A helical protein surface poses a mixed chemical problem: greasy side chains that favor burial lie beside polar and charged groups that need partners once water is displaced. Here the surface belongs to a DUF3572 domain-containing protein from Rhodobacterales, and the binder is a nanobody.

Target sequence: MMNEATAQTIALNVLTWLAGDDDLFAIFMGSSGMSAQELAQRAGEAEVLAAVLDFVTMDDAWVLRWAEETGGAPTAPMEARMALPGGAQVNWT

Starting nanobody: QVQLVESGGGLVQAGDSLRLSCAASGRTSSVNTMAWFRQAPGKEREFVAAIILRIGLTYYADSVRGRFTISKDNAKNTVNLRMNSLKSEDTAIYYCAARIARTLNGLYDPDDYDYWGQGTQVTVSS

Numbering runs sequentially along each chain, rather than by an antibody scheme. All structures and outcomes here come from computation, not from experiment. Each candidate makes swaps in the nanobody's binding loops (CDRs) and is compared with the working design, the best so far.

## Histidine at 104

Problem: What does L104H do in CDR3?

Solution: The candidate is predicted to bind far more weakly. Leu104 lies against the target's Leu12, Asn13 and Thr16, and its backbone hydrogen-bonds to Asn13. Polar histidine may replace that packing poorly in this setting, but the model finds no reliable arrangement to inspect.

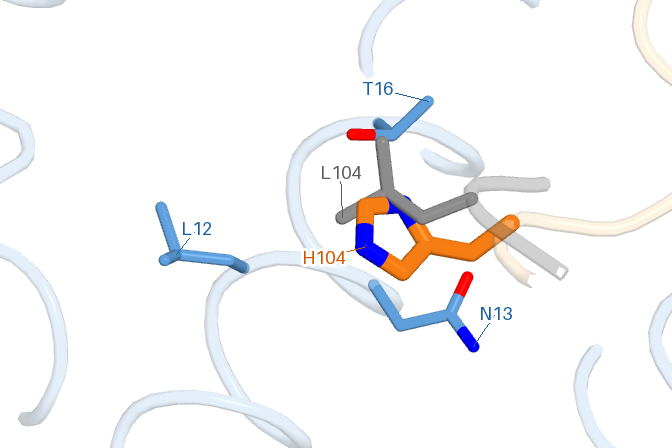
L104H, overlaid on the earlier pose, with the old side chain gray, the new one orange and target Leu12, Asn13 and Thr16 blue. Dashes in these pictures mark polar contacts in a single prediction; the description keeps to bonds found in a majority of the models.

## Leucine at 105

Problem: How does the neighboring swap N105L fare?

Solution: It is predicted to be strongly deleterious. Asn105 hydrogen-bonds to the backbone of target Thr70, which a leucine side chain cannot do. That loss may matter here, though the resulting complex is too uncertain to tell.

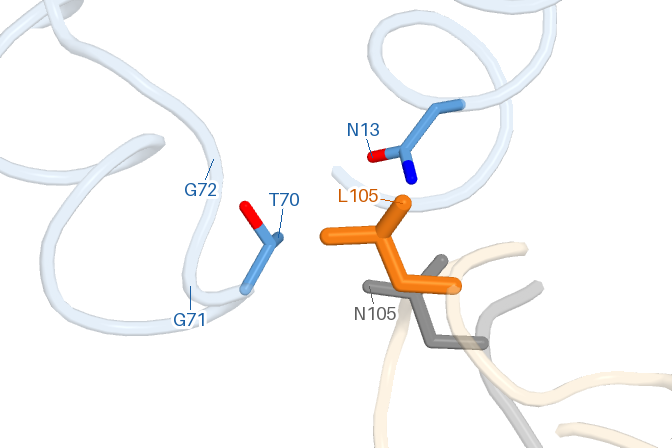
N105L beside target Asn13, Thr70 and Gly72.

## Tyrosines and a leucine

Problem: What about I52Y/L104Y/N105L, spanning CDR2 and CDR3?

Solution: Much worse binding is predicted. Ile52 only grazes target Thr16, while Leu104 already sits against that helix, so the rings may crowd it. Without a dependable structure, the swaps cannot be separated.

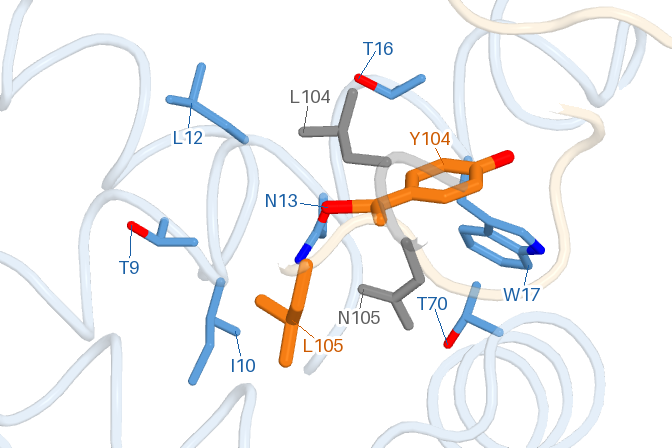
L104Y/N105L near target Leu12, Asn13, Thr16 and Thr70.

## Threonine at 102

Problem: What follows from I52F/R102T/L104M?

Solution: This candidate is predicted to bind much more weakly. Arg102 rests against target Trp17, hydrogen-bonds to its backbone and forms salt bridges with Asp21 and Glu69. Threonine lacks both the reach and the charge, a plausible cost, but the other swaps may contribute and the new contacts are unresolved.

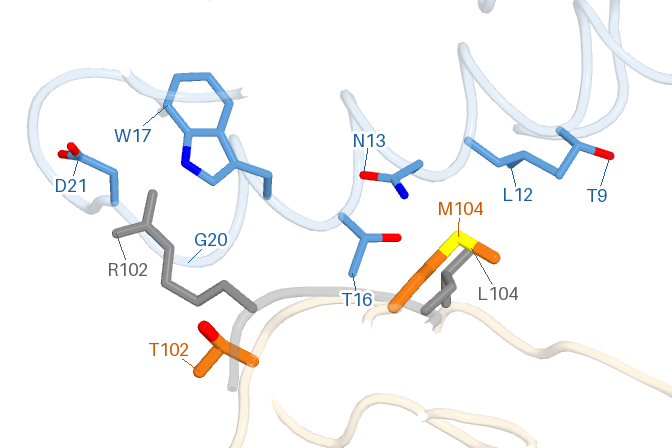
R102T/L104M near target Asn13, Trp17 and Asp21.

## Positions 57, 104 and 105

Problem: What happens with L57Y/L104H/N105L?

Solution: The trio is predicted to bind more tightly and becomes the working design. In CDR2, Tyr57 keeps leucine's contacts with target Leu12 and Ala43 and extends to Ala40 and Gly44, small residues that plausibly leave room for a flat ring. His104 loses leucine's packing but retains the backbone hydrogen bond to target Asn13. Leu105 nestles against target Trp66 and Gly72, while its backbone bonds to Asn13 and to the backbone of Thr70.

Elsewhere, nanobody Tyr59 and Leu107 gain contact with target Leu12, and nanobody Asn32 bonds to the target's Thr16 backbone. Nanobody Thr103 loses its bond to Asn13.

Both CDR3 swaps were unfavorable alone, so context matters. Tyr57 was not tested alone, and the credit belongs to the combination.

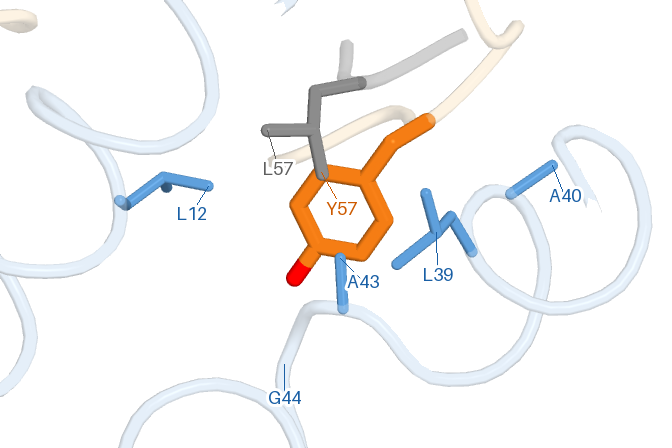
L57Y among target Leu12, Ala40, Ala43 and Gly44.

## Valine at 32

Problem: What does N32V do in CDR1?

Solution: Far tighter binding is predicted, and the swap joins the working design. Asparagine's hydrogen bond to the backbone of target Thr16 gives way to valine packing against that residue. Nanobody Ile55 also reaches target Leu39, while Leu105 loses its backbone bond to target Thr70.

A helical backbone is largely hydrogen-bonded already, so the old bond may have been worth little. Valine probably suits threonine's methyl group and costs less to strip of water.

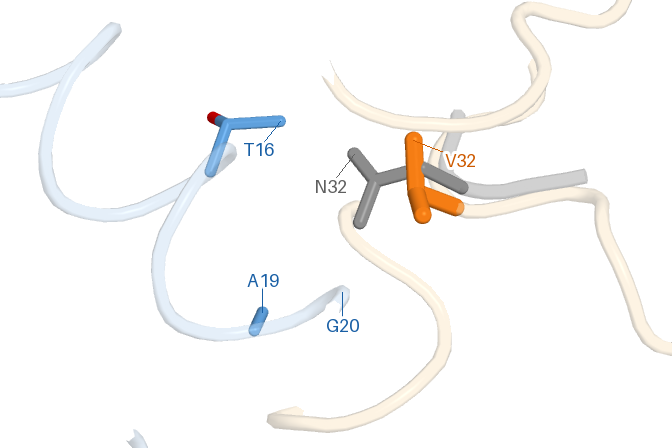
N32V beside target Thr16, Ala19 and Gly20.

## Proline at 106

Problem: How does CDR3 respond to G106P?

Solution: The swap is predicted to be highly deleterious. Gly106 only brushes target Asn13, so direct contacts explain little, and the variant has no trustworthy placement. Proline may forbid a backbone shape that this loop needs.

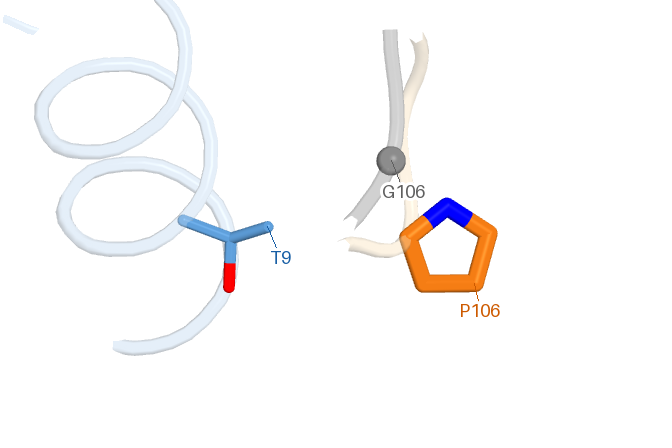
G106P near target Thr9.

## Aromatics in CDR3

Problem: What is the effect of R102Y/L105F/L107I?

Solution: The candidate is predicted to bind far worse. Tyrosine cannot keep Arg102's salt bridge to target Glu69. The other swaps reshape Leu105, beside target Trp66, and Leu107, which now covers target Thr9, Leu12 and Asn13. Charge or fit could be responsible, but the complex is too uncertain to say.

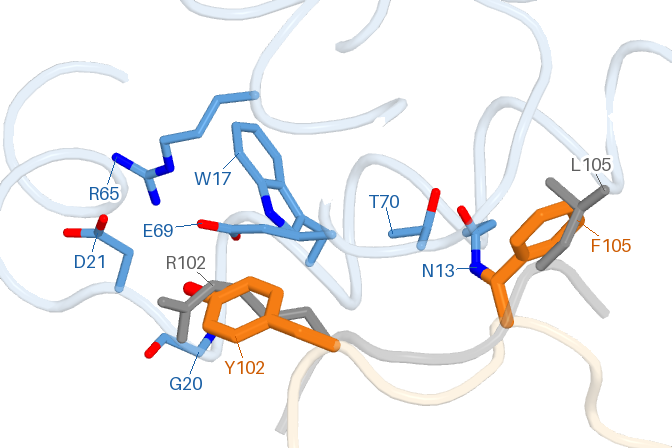
R102Y/L105F near target Asn13, Trp17, Glu69 and Thr70.

## Arginine, valine and lysine

Problem: Where does G56R/T103V/L107K lead?

Solution: It leads to much weaker predicted binding, with no settled geometry. Gly56 makes only marginal contact with target Ala40, as does Thr103 with Glu69 and Thr70. Lys107 would bring a charge to where leucine meets target Leu12, one possible penalty among these changes.

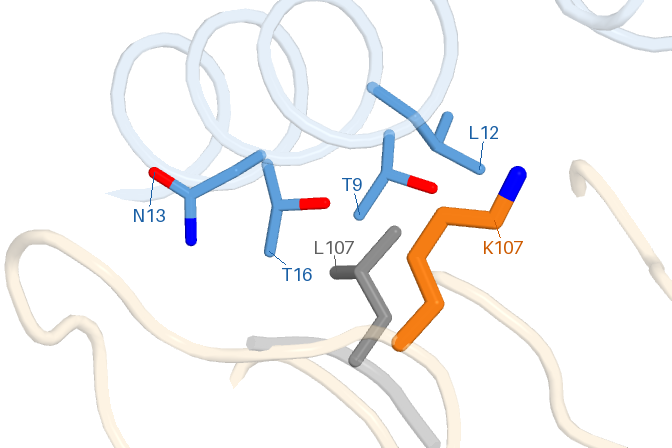
L107K, overlaid on the earlier pose, near target Thr9, Leu12 and Asn13.

## Positions 54, 59 and 105

Problem: How does R54Y/Y59A/L105R compare?

Solution: It is predicted to bind far more weakly. In CDR2, Arg54 forms a salt bridge with target Asp22, bonds to the Ala19 backbone and leans against Phe25. The swaps remove that charge, take Tyr59's ring away from target Leu12 and replace the leucine beside target Trp66 with a charged residue. Any could hurt, and no reliable structure distinguishes them.

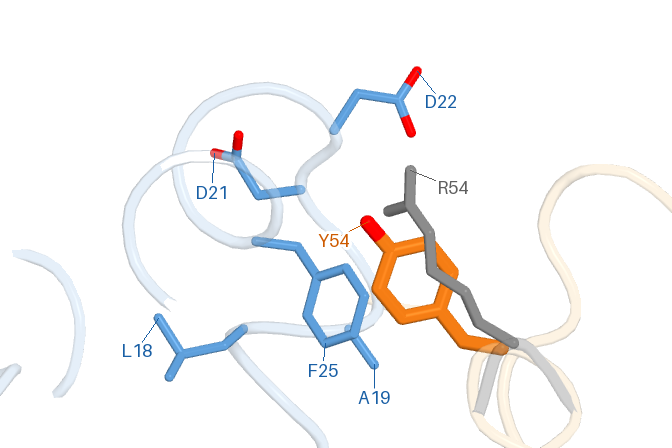
R54Y, overlaid on the earlier pose, near target Ala19, Asp22 and Phe25.

## Lysine at 57

Problem: What does Y57K do on its own?

Solution: A large loss of binding is predicted. Tyr57 covers target Leu12, Ala40, Ala43 and Gly44, none of which offers a countercharge. The variant cannot be placed with confidence, but a flexible, charged chain is probably a poor substitute for a broad ring here.

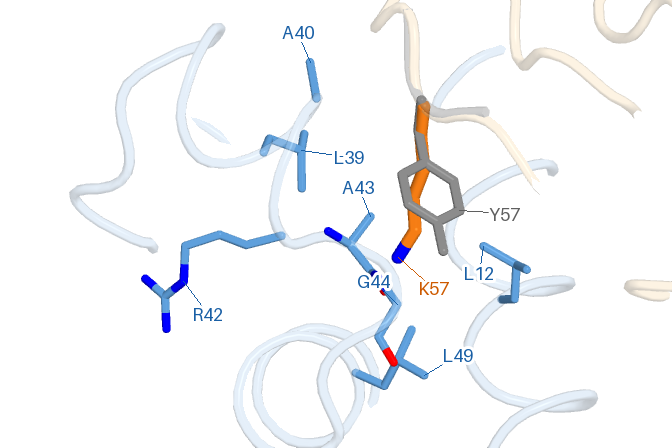
Y57K, overlaid on the earlier pose, near target Leu12, Ala40, Ala43 and Gly44.

## Two glycines and a leucine

Problem: What comes of G56R/L105F/G106N?

Solution: The set is predicted to be strongly deleterious. Both glycines make little contact, but adding side chains could restrict their loops, and phenylalanine may not fit leucine's place by target Trp66. With the new geometry undetermined, these remain guesses.

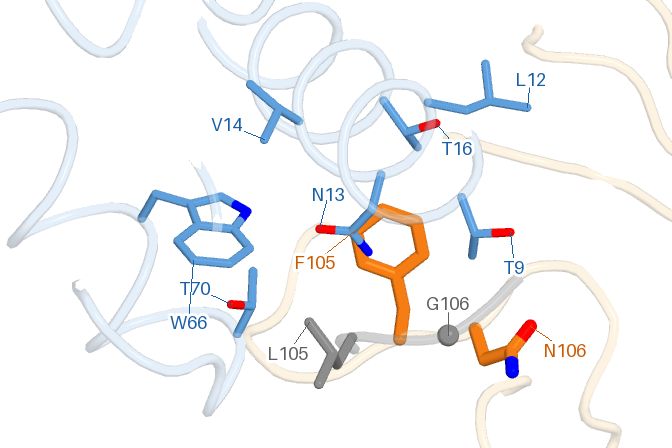
L105F/G106N, overlaid on the earlier pose, near target Asn13, Trp66 and Thr70.

## Aspartate at 105

Problem: How does Y57L/H104I/L105D perform?

Solution: It is predicted to bind much worse. The nanobody shifts, and Leu57 keeps target Leu12 and Ala43 but gives up Ala40 and Gly44. Ile104 gains packing with target Leu12, Asn13 and Thr16, while Asp105 hydrogen-bonds to Asn13 but leaves Trp66 and Gly72.

Nanobody Arg102 and Thr103 regain hydrogen bonds, yet Tyr59 loses target Leu12 and Leu107 loses Thr9. The added contacts apparently cannot repay the lost packing.

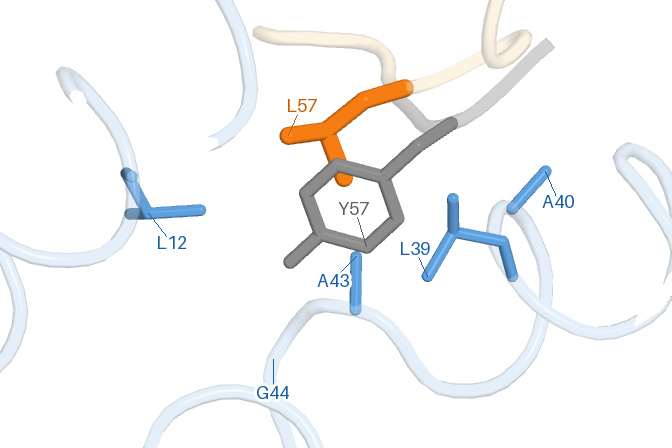
Y57L beside target Leu12, Ala40, Ala43 and Gly44.

## Threonine, arginine and aspartate

Problem: What about I52T/Y57R/L107D?

Solution: Binding is predicted to be far weaker, and no convincing complex emerges. Ile52 only skims the target, but Tyr57 and Leu107 both lie against target Leu12. Surrounding that greasy residue with charges is a likely cost, though none of these swaps is isolated.

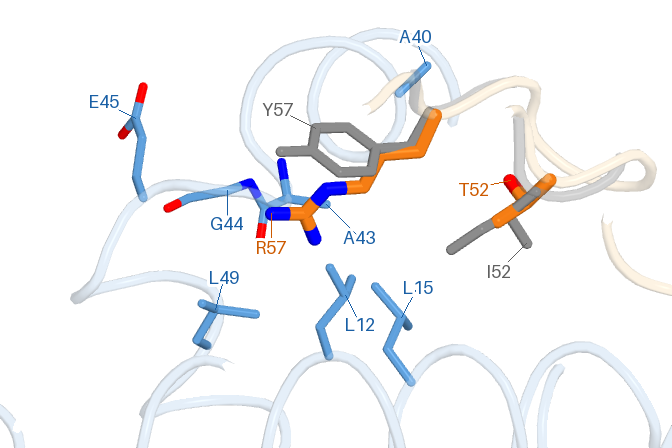
Y57R/I52T, overlaid on the earlier pose, near target Leu12, Leu15 and Ala43.

## Glycine at 108

Problem: What results from Y57L/H104I/Y108G?

Solution: This candidate is predicted to bind much more weakly. Leucine offers less surface than Tyr57, and Tyr108, though scarcely in contact with target Thr9 and Leu12, may support CDR3. The placement is unreliable, so the contribution of each swap, including H104I, stays unknown.

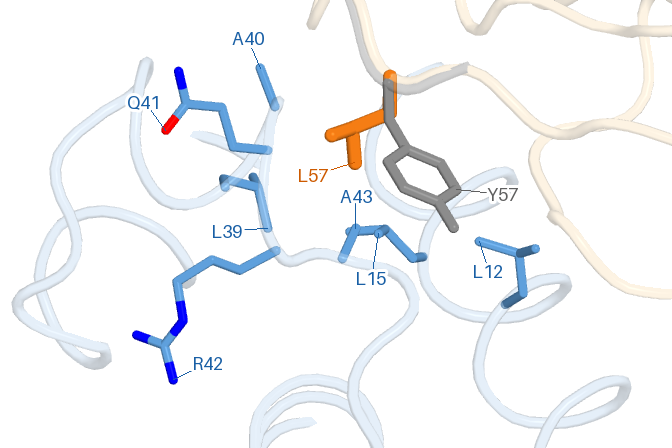
Y57L, overlaid on the earlier pose, near target Leu12, Ala40 and Ala43.

## Methionines and a tyrosine

Problem: What does R54M/G56M/R102Y do?

Solution: Far worse binding is predicted. The nanobody shifts, and Met54 retains only packing with target Ala19, losing the Asp22 salt bridge. Met56, like glycine, hardly reaches target Ala40. Tyr102 contacts target Trp17, Glu69 and Thr70, but lacks arginine's salt bridge and its bond to the Gly20 backbone.

Nanobody Ile55 also loses target Phe25 and Leu39, and Tyr57 loses Ala40. The arginines may therefore help position the surrounding packing.

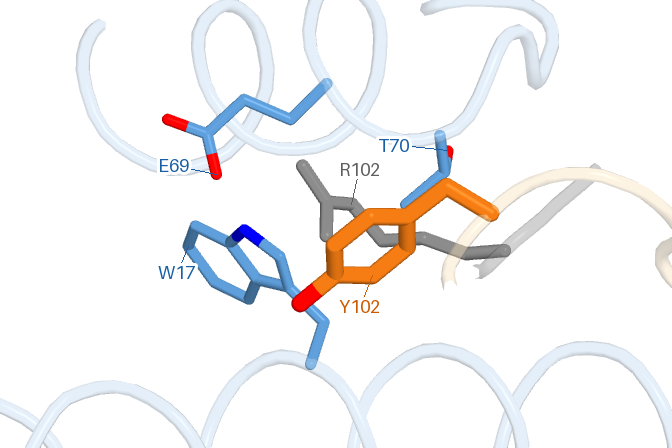
R102Y, with the old binder overlaid on the new pose, beside target Trp17, Glu69 and Thr70.

## What this target wants

The best design carries N32V/L57Y/H104-containing CDR3 changes, in full N32V/L57Y/L104H/N105L. It is predicted to bind far better than the start, with a confidently modelled interface.

Its sequence: QVQLVESGGGLVQAGDSLRLSCAASGRTSSVVTMAWFRQAPGKEREFVAAIILRIGYTYYADSVRGRFTISKDNAKNTVNLRMNSLKSEDTAIYYCAARIARTHLGLYDPDDYDYWGQGTQVTVSS

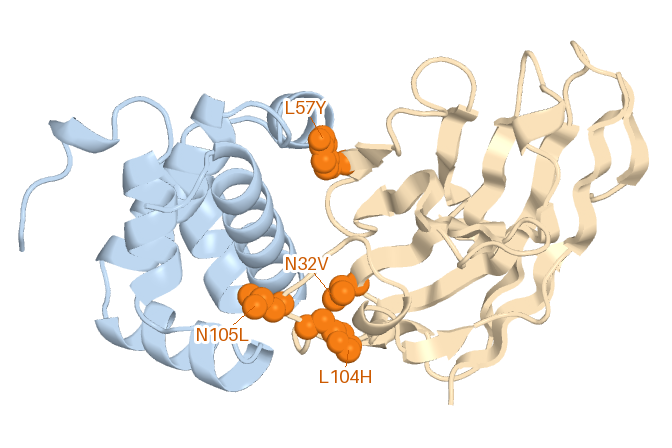
The final complex, with the target pale blue, the nanobody pale orange and the changed side chains as orange spheres.

The predictions favor broad, uncharged packing. Nanobody Tyr57 spans target Leu12 and the small residues from Ala40 to Gly44, with Tyr59 and Leu107 also covering Leu12. Ile55 meets target Leu15, Phe25 and Leu39, and Leu105 meets Trp66. A small hydrophobe at nanobody position 32, against target Thr16, is the clearest single gain.

They also favor keeping Arg54 and Arg102 opposite target Asp22 and Glu69, although neither was swapped alone. His104 and Leu105 hold target Asn13 through their backbones and are favored only in combination with Tyr57.

The predictions argue against lysine at 57 and proline at 106. Less directly, since those swaps came in groups, they discourage charges at 105 and 107 and the loss of either arginine.